Designing a nanobody against a DUF6894 domain-containing protein

A surface that mixes hydrocarbon with both kinds of charge poses a chemical problem: a binder must cover the nonpolar parts without stranding polar groups away from water. This site, on a DUF6894 domain-containing protein from Alphaproteobacteria, combined nonpolar strand and helix residues with an acidic loop and several arginines. All structures and binding outcomes here were computed, not measured.

Target sequence: MPTFYFHVRDGDRMVEDPDGAELPDLAAARDKAATAVRQAVSRPLSAGRDLGRRRFEIADERGRLLAEVTFRDVFSLR

Starting nanobody: QVQLQESGGGLVQAGGSLRLSCAASRSLFGNYRVNWYRQPPGMQRELVATINSVGRTTYADSVKGRFTISRDRARNTVYLQMNSLKPEDTGVYYCNARGIDLVELREYDYWGQGTQVTVSS

In silico complex, binder last:
Amino acid sequence: MPTFYFHVRDGDRMVEDPDGAELPDLAAARDKAATAVRQAVSRPLSAGRDLGRRRFEIADERGRLLAEVTFRDVFSLR
Amino acid sequence: QVQLQESGGGLVQAGGSLRLSCAASRSLFGNYRVNWYRQPPGMQRELVATINSVGRTTYADSVKGRFTISRDRARNTVYLQMNSLKPEDTGVYYCNARGIDLVELREYDYWGQGTQVTVSS
């Protein structure tokens, strides 16, 4: 299975995913990212925070950007 | 924050089995892994087993074939099944969870307090 890295960006801030995850395809990677966003916004600590500018930058093992999952877009779908 | 709580340690005779548990106080999210470490008496802490966010496992050579790490996501718990225990497996066992906190936007690195495992000959 290919490995996908789930980096997170908010403006100039970026937190890199050091481990990645083995998933069958990019659609599964997008679903994993969306699930993580939904879990994060359900936490009490997220109350009153604007997380909508954050995005996952999903990359391959070489660091190539394959997809973005914007937190606001996940909120809008739900 | 997240509290990790180990349980299942104790005294066991060589050849016996123990099952350690590491329970998180709430769901961990994002891409995270859980590690088991052990610290034998008078020695440095060493990595024993790892399970990543999609269930891939790795083991130290000294425990391969005897230990199995697994995860129950519904219970927010990771297990270490330890079979065919040897006196050399004696030590304090720690669980560790690493990932990214999407609200604080920083890495997290949580540790439990440890559980004693003693294997008598």

Numbering runs sequentially along each chain, without an antibody scheme. Each design added a mutation to the reference, the best nanobody so far, usually in a binding loop (CDR1, CDR2 or CDR3).

Design 1. I100T changed a CDR3 isoleucine that lay against the target's Val15 and Asp17. Following the mutation, the complex showed impaired predicted binding. Threonine kept only Val15, and the binder's Leu102 lost the target's Phe71. The smaller, more polar side chain probably covered this patch less well, and Ile100 stayed.

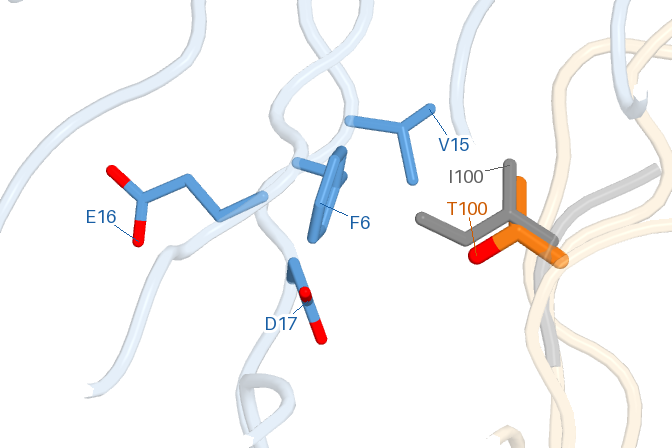
I100T near the target's Val15 and Asp17, with the old side chain gray, the new one orange and target residues blue. In every panel, a dashed line is a polar contact in that particular model; only those that persist from model to model count as bonds in the text.

Design 2. E107Y replaced a CDR3 glutamate that only grazed the target's Val15 and Glu16. Predicted binding improved. Tyrosine rested on the target's Pro18, and the binder's Ser53 gained a backbone hydrogen bond with the target's Lys32. Aromatic rings pack well against proline, and removing a negative charge beside an acidic loop may also have helped. This design became the reference.

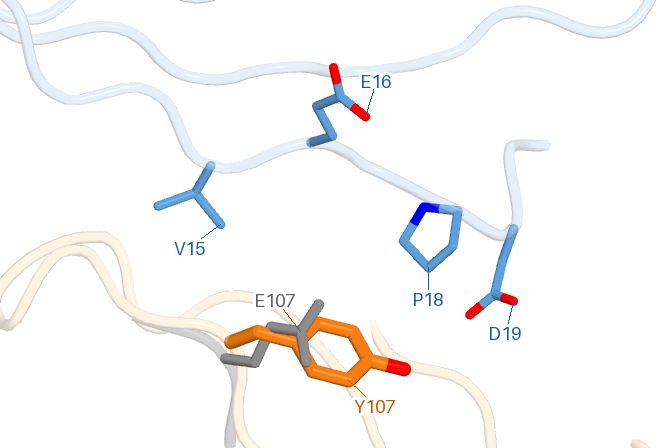
E107Y with the target's Val15, Glu16 and Pro18.

Design 3. R56Y altered a CDR2 arginine that packed against the target's Glu22 and formed a salt bridge with it. Benchmarked against the reference, the variant ranked about equally for predicted binding. Tyrosine lay on the target's Leu23 and Pro24, while neighboring contacts rearranged. The new packing may have offset the lost charge pair. Arg56 was retained.

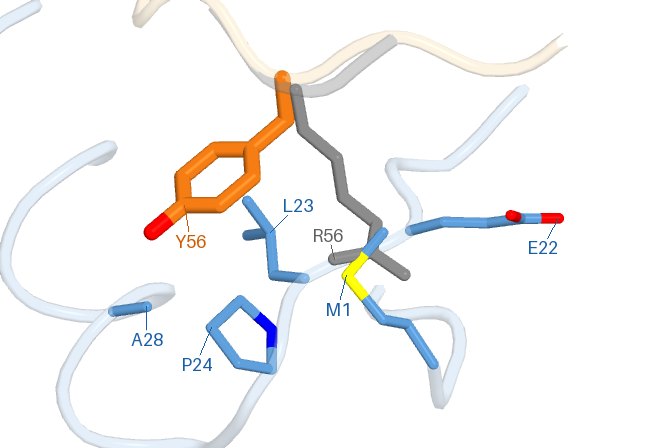
R56Y with the target's Glu22, Leu23 and Pro24, the old binder laid onto the new pose.

Design 4. L105Y changed a CDR3 leucine nestled among the target's Val8, Asp10, Arg13, Val15 and Arg54, with a backbone hydrogen bond to Arg13. Against the reference, modelled binding was far weaker. No reliable bound structure emerged. The space may have been too tight for a rigid ring tipped with a hydroxyl, and Leu105 stayed.

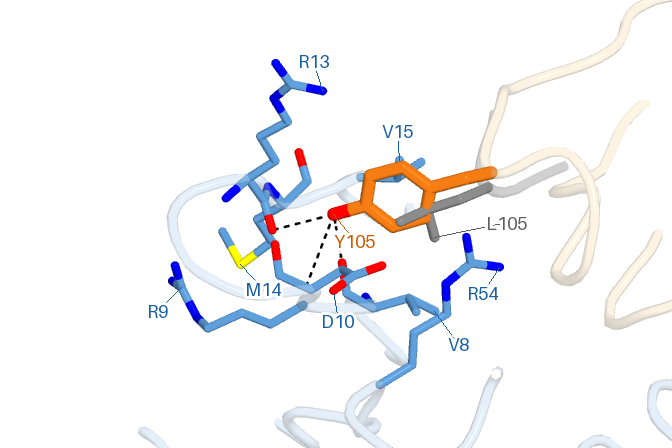
L105Y among the target's Val8, Asp10, Arg13, Val15 and Arg54.

Design 5. S53N enlarged a CDR2 serine that shared a backbone hydrogen bond with the target's Lys32. The variant's affinity was estimated to be lower than the reference's. Asparagine kept that bond and added packing on Lys32, but the binder's Asn31, Asn52 and Val54 lost contacts with the target's Lys32, Glu22 and Ala21, respectively. The extra bulk probably displaced these neighbors, and the mutation was dropped.

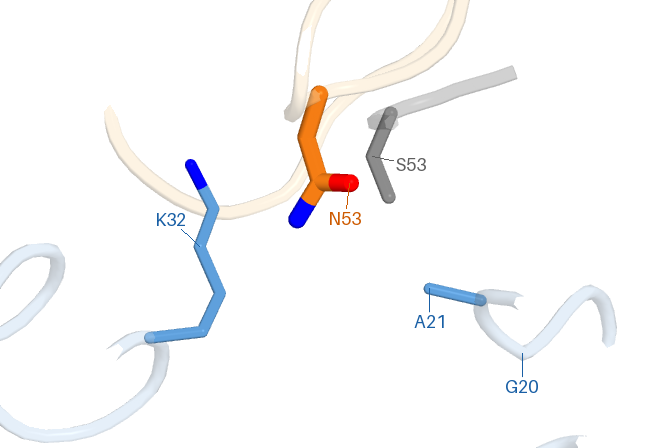
S53N beside the target's Gly20, Ala21 and Lys32.

Design 6. F29D replaced a CDR1 phenylalanine that leaned on the target's Arg43. Following the mutation, the complex showed improved predicted binding. Aspartate touched the target's Gln39, while the binder's Arg26 took up packing on Arg43 and its Asn31 reached the target's Phe6. Some hydrogen bonds to the target's Lys32 disappeared. Resettling of the loop may explain the gain, since Asp29 formed no salt bridge. This design, carrying E107Y and F29D, became the reference.

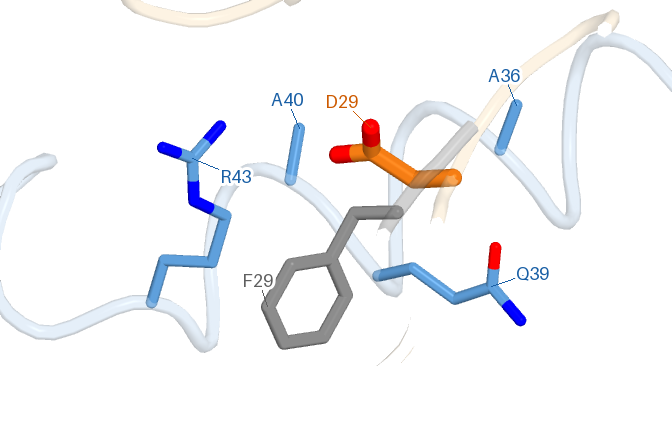
F29D near the target's Gln39 and Arg43.

Design 7. N31S shortened a CDR1 asparagine that touched the target's Phe6, Asp17 and Lys32 and hydrogen-bonded to Asp17 and the Gly20 backbone. Binding after the mutation was predicted to fall. Serine merely brushed Lys32, apparently too short to span the partners that the amide had linked. Asn31 was kept.

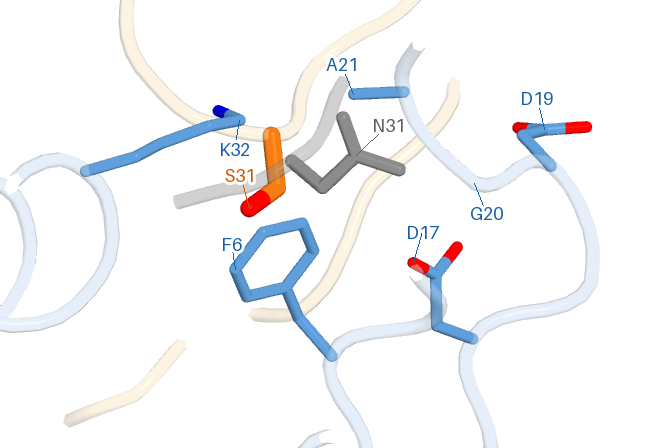
N31S with the target's Phe6, Asp17, Gly20 and Lys32.

Design 8. L105E put an acid in place of the leucine that contacted the target's Val8, Arg13, Val15 and Arg54. Benchmarked against the reference, the variant ranked far lower for predicted binding. It had no dependable docked position. Nearby arginines need not make a site welcoming to acids: their stems are hydrocarbon, and burying a carboxylate beside valines was probably costly. Leucine remained.

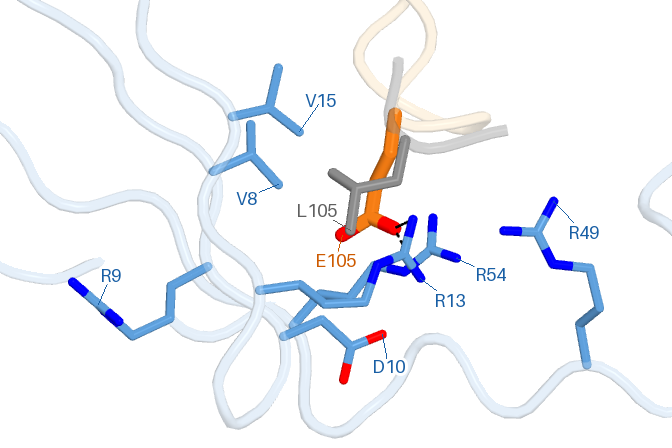
L105E among the target's Val8, Arg13, Val15 and Arg54.

Design 9. V103A trimmed a CDR3 valine that touched the target's Ala40, Arg43, Leu45, Ser46 and Arg49. Against the reference, computed binding was weaker. Alanine preserved the backbone hydrogen bonds to the target's Arg49 and Arg54 but lost the packing, suggesting that valine's two methyl groups filled useful space. Val103 stayed.

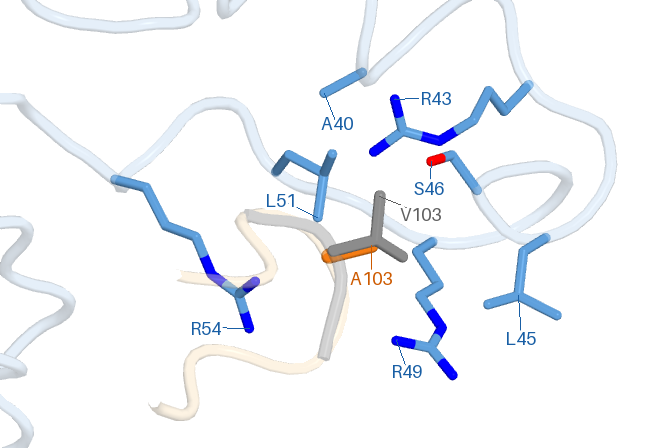
V103A with the target's Ala40, Arg43, Leu45, Ser46 and Arg49.

Design 10. L105D placed a shorter acid where leucine met the target's Val8, Arg13, Val15 and Arg54. The variant's affinity was estimated to be far lower than the reference's. Its placement on the target was unresolved. Aspartate branches like leucine, so this rejected mutation suggested that the site needed nonpolar character as well as a suitable shape.

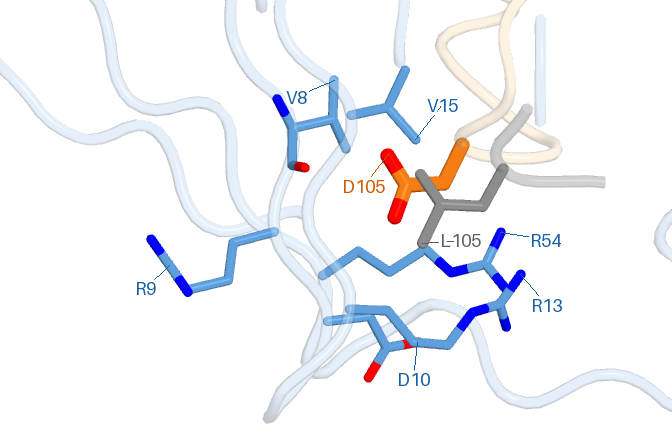
L105D laid onto the earlier design's pose, near the target's Val8, Arg13, Val15 and Arg54.

Design 11. R56F exchanged the arginine paired with the target's Glu22 for a nonpolar ring. Following the mutation, the complex showed greatly impaired predicted binding. Phenylalanine touched Glu22 without balancing its charge, and the binder's Glu104 lost its backbone hydrogen bond with the target's Arg13. Unlike tyrosine in the earlier reference, it apparently found no compensating fit on the target's Leu23 and Pro24. Arginine was kept.

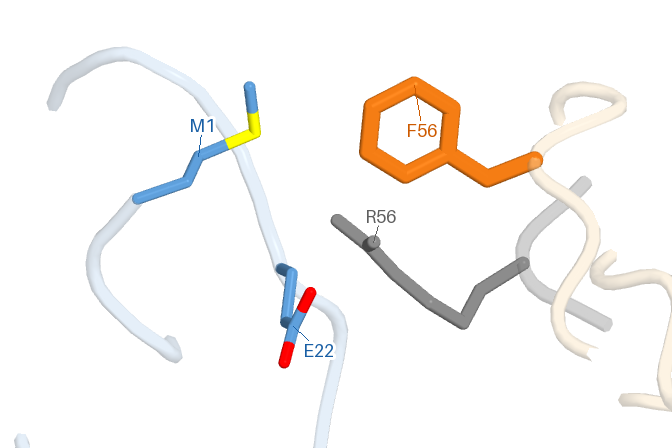
R56F beside the target's Met1 and Glu22.

Design 12. D101K reversed the charge of a CDR3 aspartate that formed a salt bridge with the target's Arg43. Predicted binding fell sharply. Lysine found no lasting partner, and the binder's Arg26 and Asp29 lost their target contacts. Replacing attraction with repulsion probably unsettled both loops around Arg43, so Asp101 stayed.

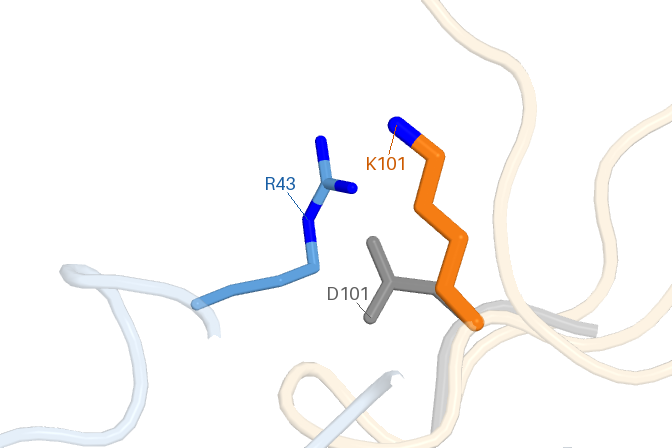
D101K near the target's Arg43.

Design 13. R26K changed the CDR1 arginine that packed against the target's Arg43 despite their like charges. Benchmarked against the reference, the variant ranked far lower for predicted binding. Lysine remained close to Arg43 but lost the packing. Arginines can stack their flat guanidinium groups, whereas lysine may have offered only repulsion. Arg26 was retained.

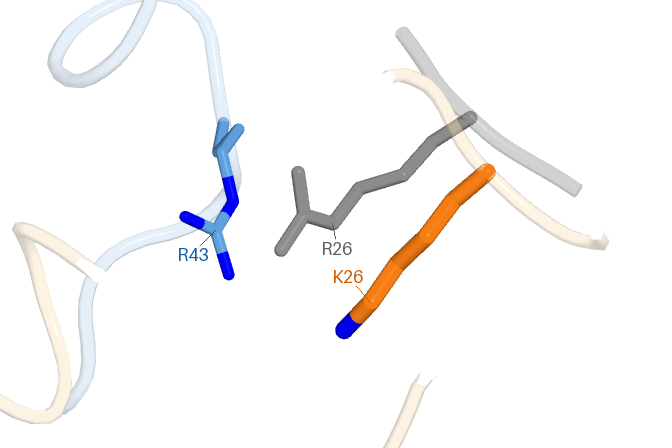
R26K near the target's Arg43.

Design 14. R56I put a branched hydrocarbon in place of the arginine bridging to the target's Glu22. Against the reference, modelled binding was far weaker. Isoleucine touched the target's Leu23, while the binder's Asn31 lost its hold on the target's Asp17 and Gly20. Packing on Leu23 alone seemed insufficient to replace the salt bridge, and the reference stood.

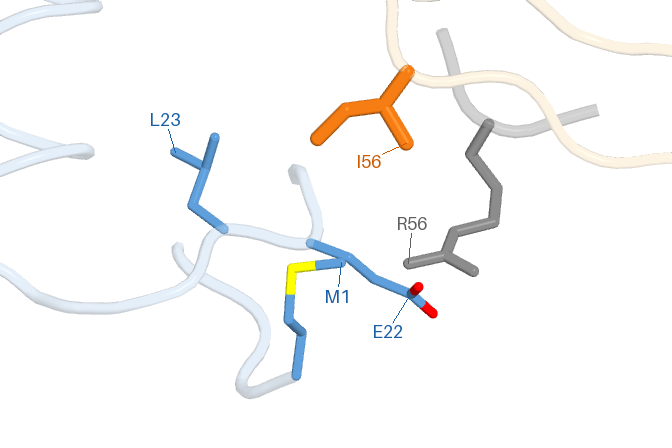
R56I with the target's Glu22 and Leu23.

Design 15. L28V shortened a CDR1 leucine that had no persistent contact with the target. The variant's affinity was estimated to be lower than the reference's. Valine made no such contact either, but the binder's Arg26 lost packing on the target's Arg43, and its Asn31 lost Phe6 and the hydrogen bond to Asp17 on the target. Leucine may have supported the loop's shape, and it was kept.

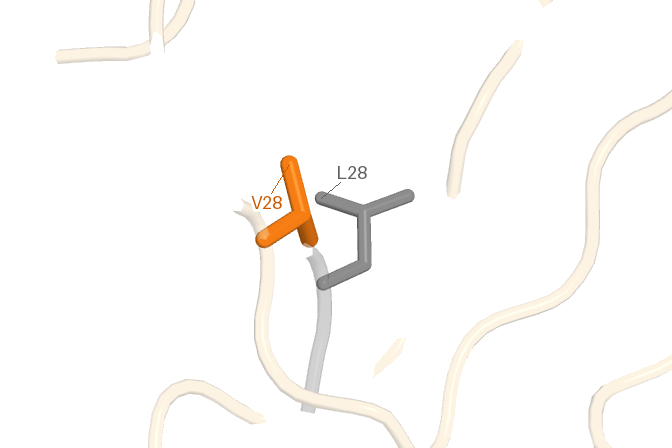
L28V, with no target residue close enough to be drawn.

Design 16. V54P altered a CDR2 valine resting on the target's Ala21, Leu23 and Lys32. Following the mutation, the complex showed impaired predicted binding. Proline kept Ala21 and Leu23 but lost Lys32. Reduced coverage or a constrained backbone could account for this, and Val54 stayed.

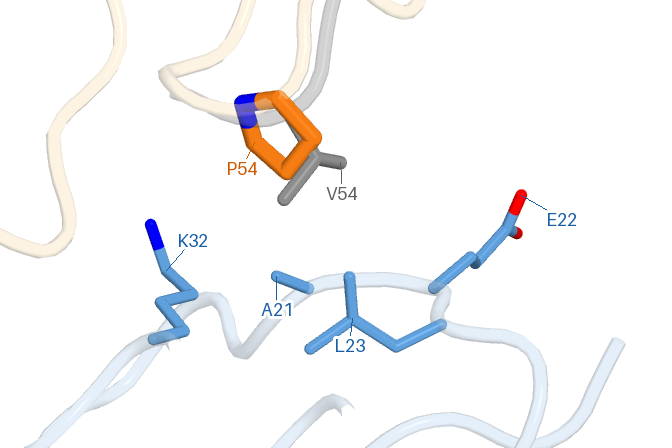
V54P with the target's Ala21, Leu23 and Lys32.

Design 17. N31F put a ring where asparagine contacted the target's Phe6, Asp17, Gly20 and Lys32. Binding was predicted to drop steeply. No trustworthy complex was obtained. Phenylalanine probably crowded the site and could not replace the amide's hydrogen bonds, so the mutation was discarded.

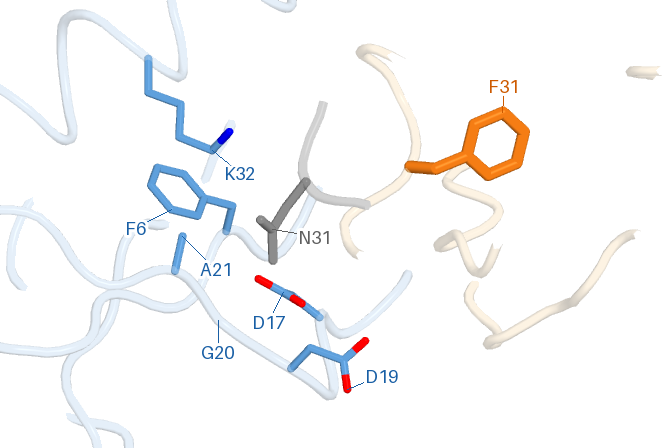
N31F laid onto the earlier design's pose, near the target's Phe6, Asp17, Gly20 and Lys32.

The best nanobody overall was design 6, carrying F29D and E107Y. Its predicted binding was far better than the starting nanobody's, and its interface was modelled with confidence.

Final nanobody: QVQLQESGGGLVQAGGSLRLSCAASRSLDGNYRVNWYRQPPGMQRELVATINSVGRTTYADSVKGRFTISRDRARNTVYLQMNSLKPEDTGVYYCNARGIDLVELRYYDYWGQGTQVTVSS

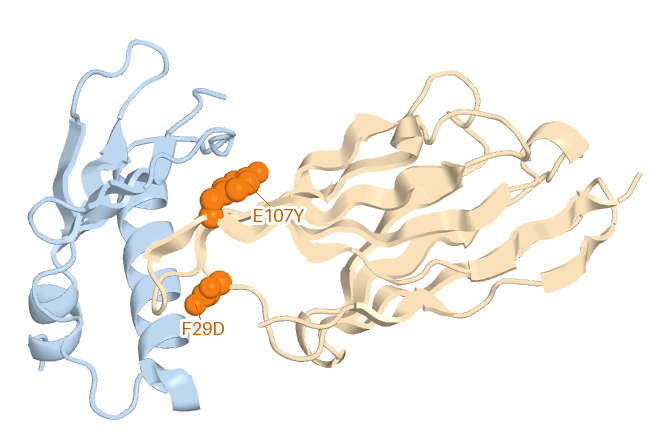
The final complex, with the target pale blue, the binder pale orange and the side chains changed by F29D and E107Y as orange spheres.

The predictions favored a binder with nonpolar CDR3 side chains at Ile100, Val103 and especially Leu105, where tyrosine and both acids fared very poorly. Its Leu102, never mutated, packed against the target's Val8, Ala36, Ala40, Phe56 and Phe71, while backbone hydrogen bonds linked the loop to the target's Arg13, Arg49 and Arg54.

Around this core, the predictions favored the binder's Asp101 and Arg26 at the target's Arg43, and Arg56 at the target's Glu22, although tyrosine matched Arg56 in an earlier reference. They also preferred Tyr107 on the target's Pro18, Asp29 beside the target's Gln39, an amide at binder position 31, a small Ser53 and the original Val54 and Leu28. They argued against trimming well-packed side chains, burying charge at binder position 105, presenting lysine to the target's Arg43, or trading the polar contacts of the binder's Asn31 and Arg56 for plain hydrocarbon.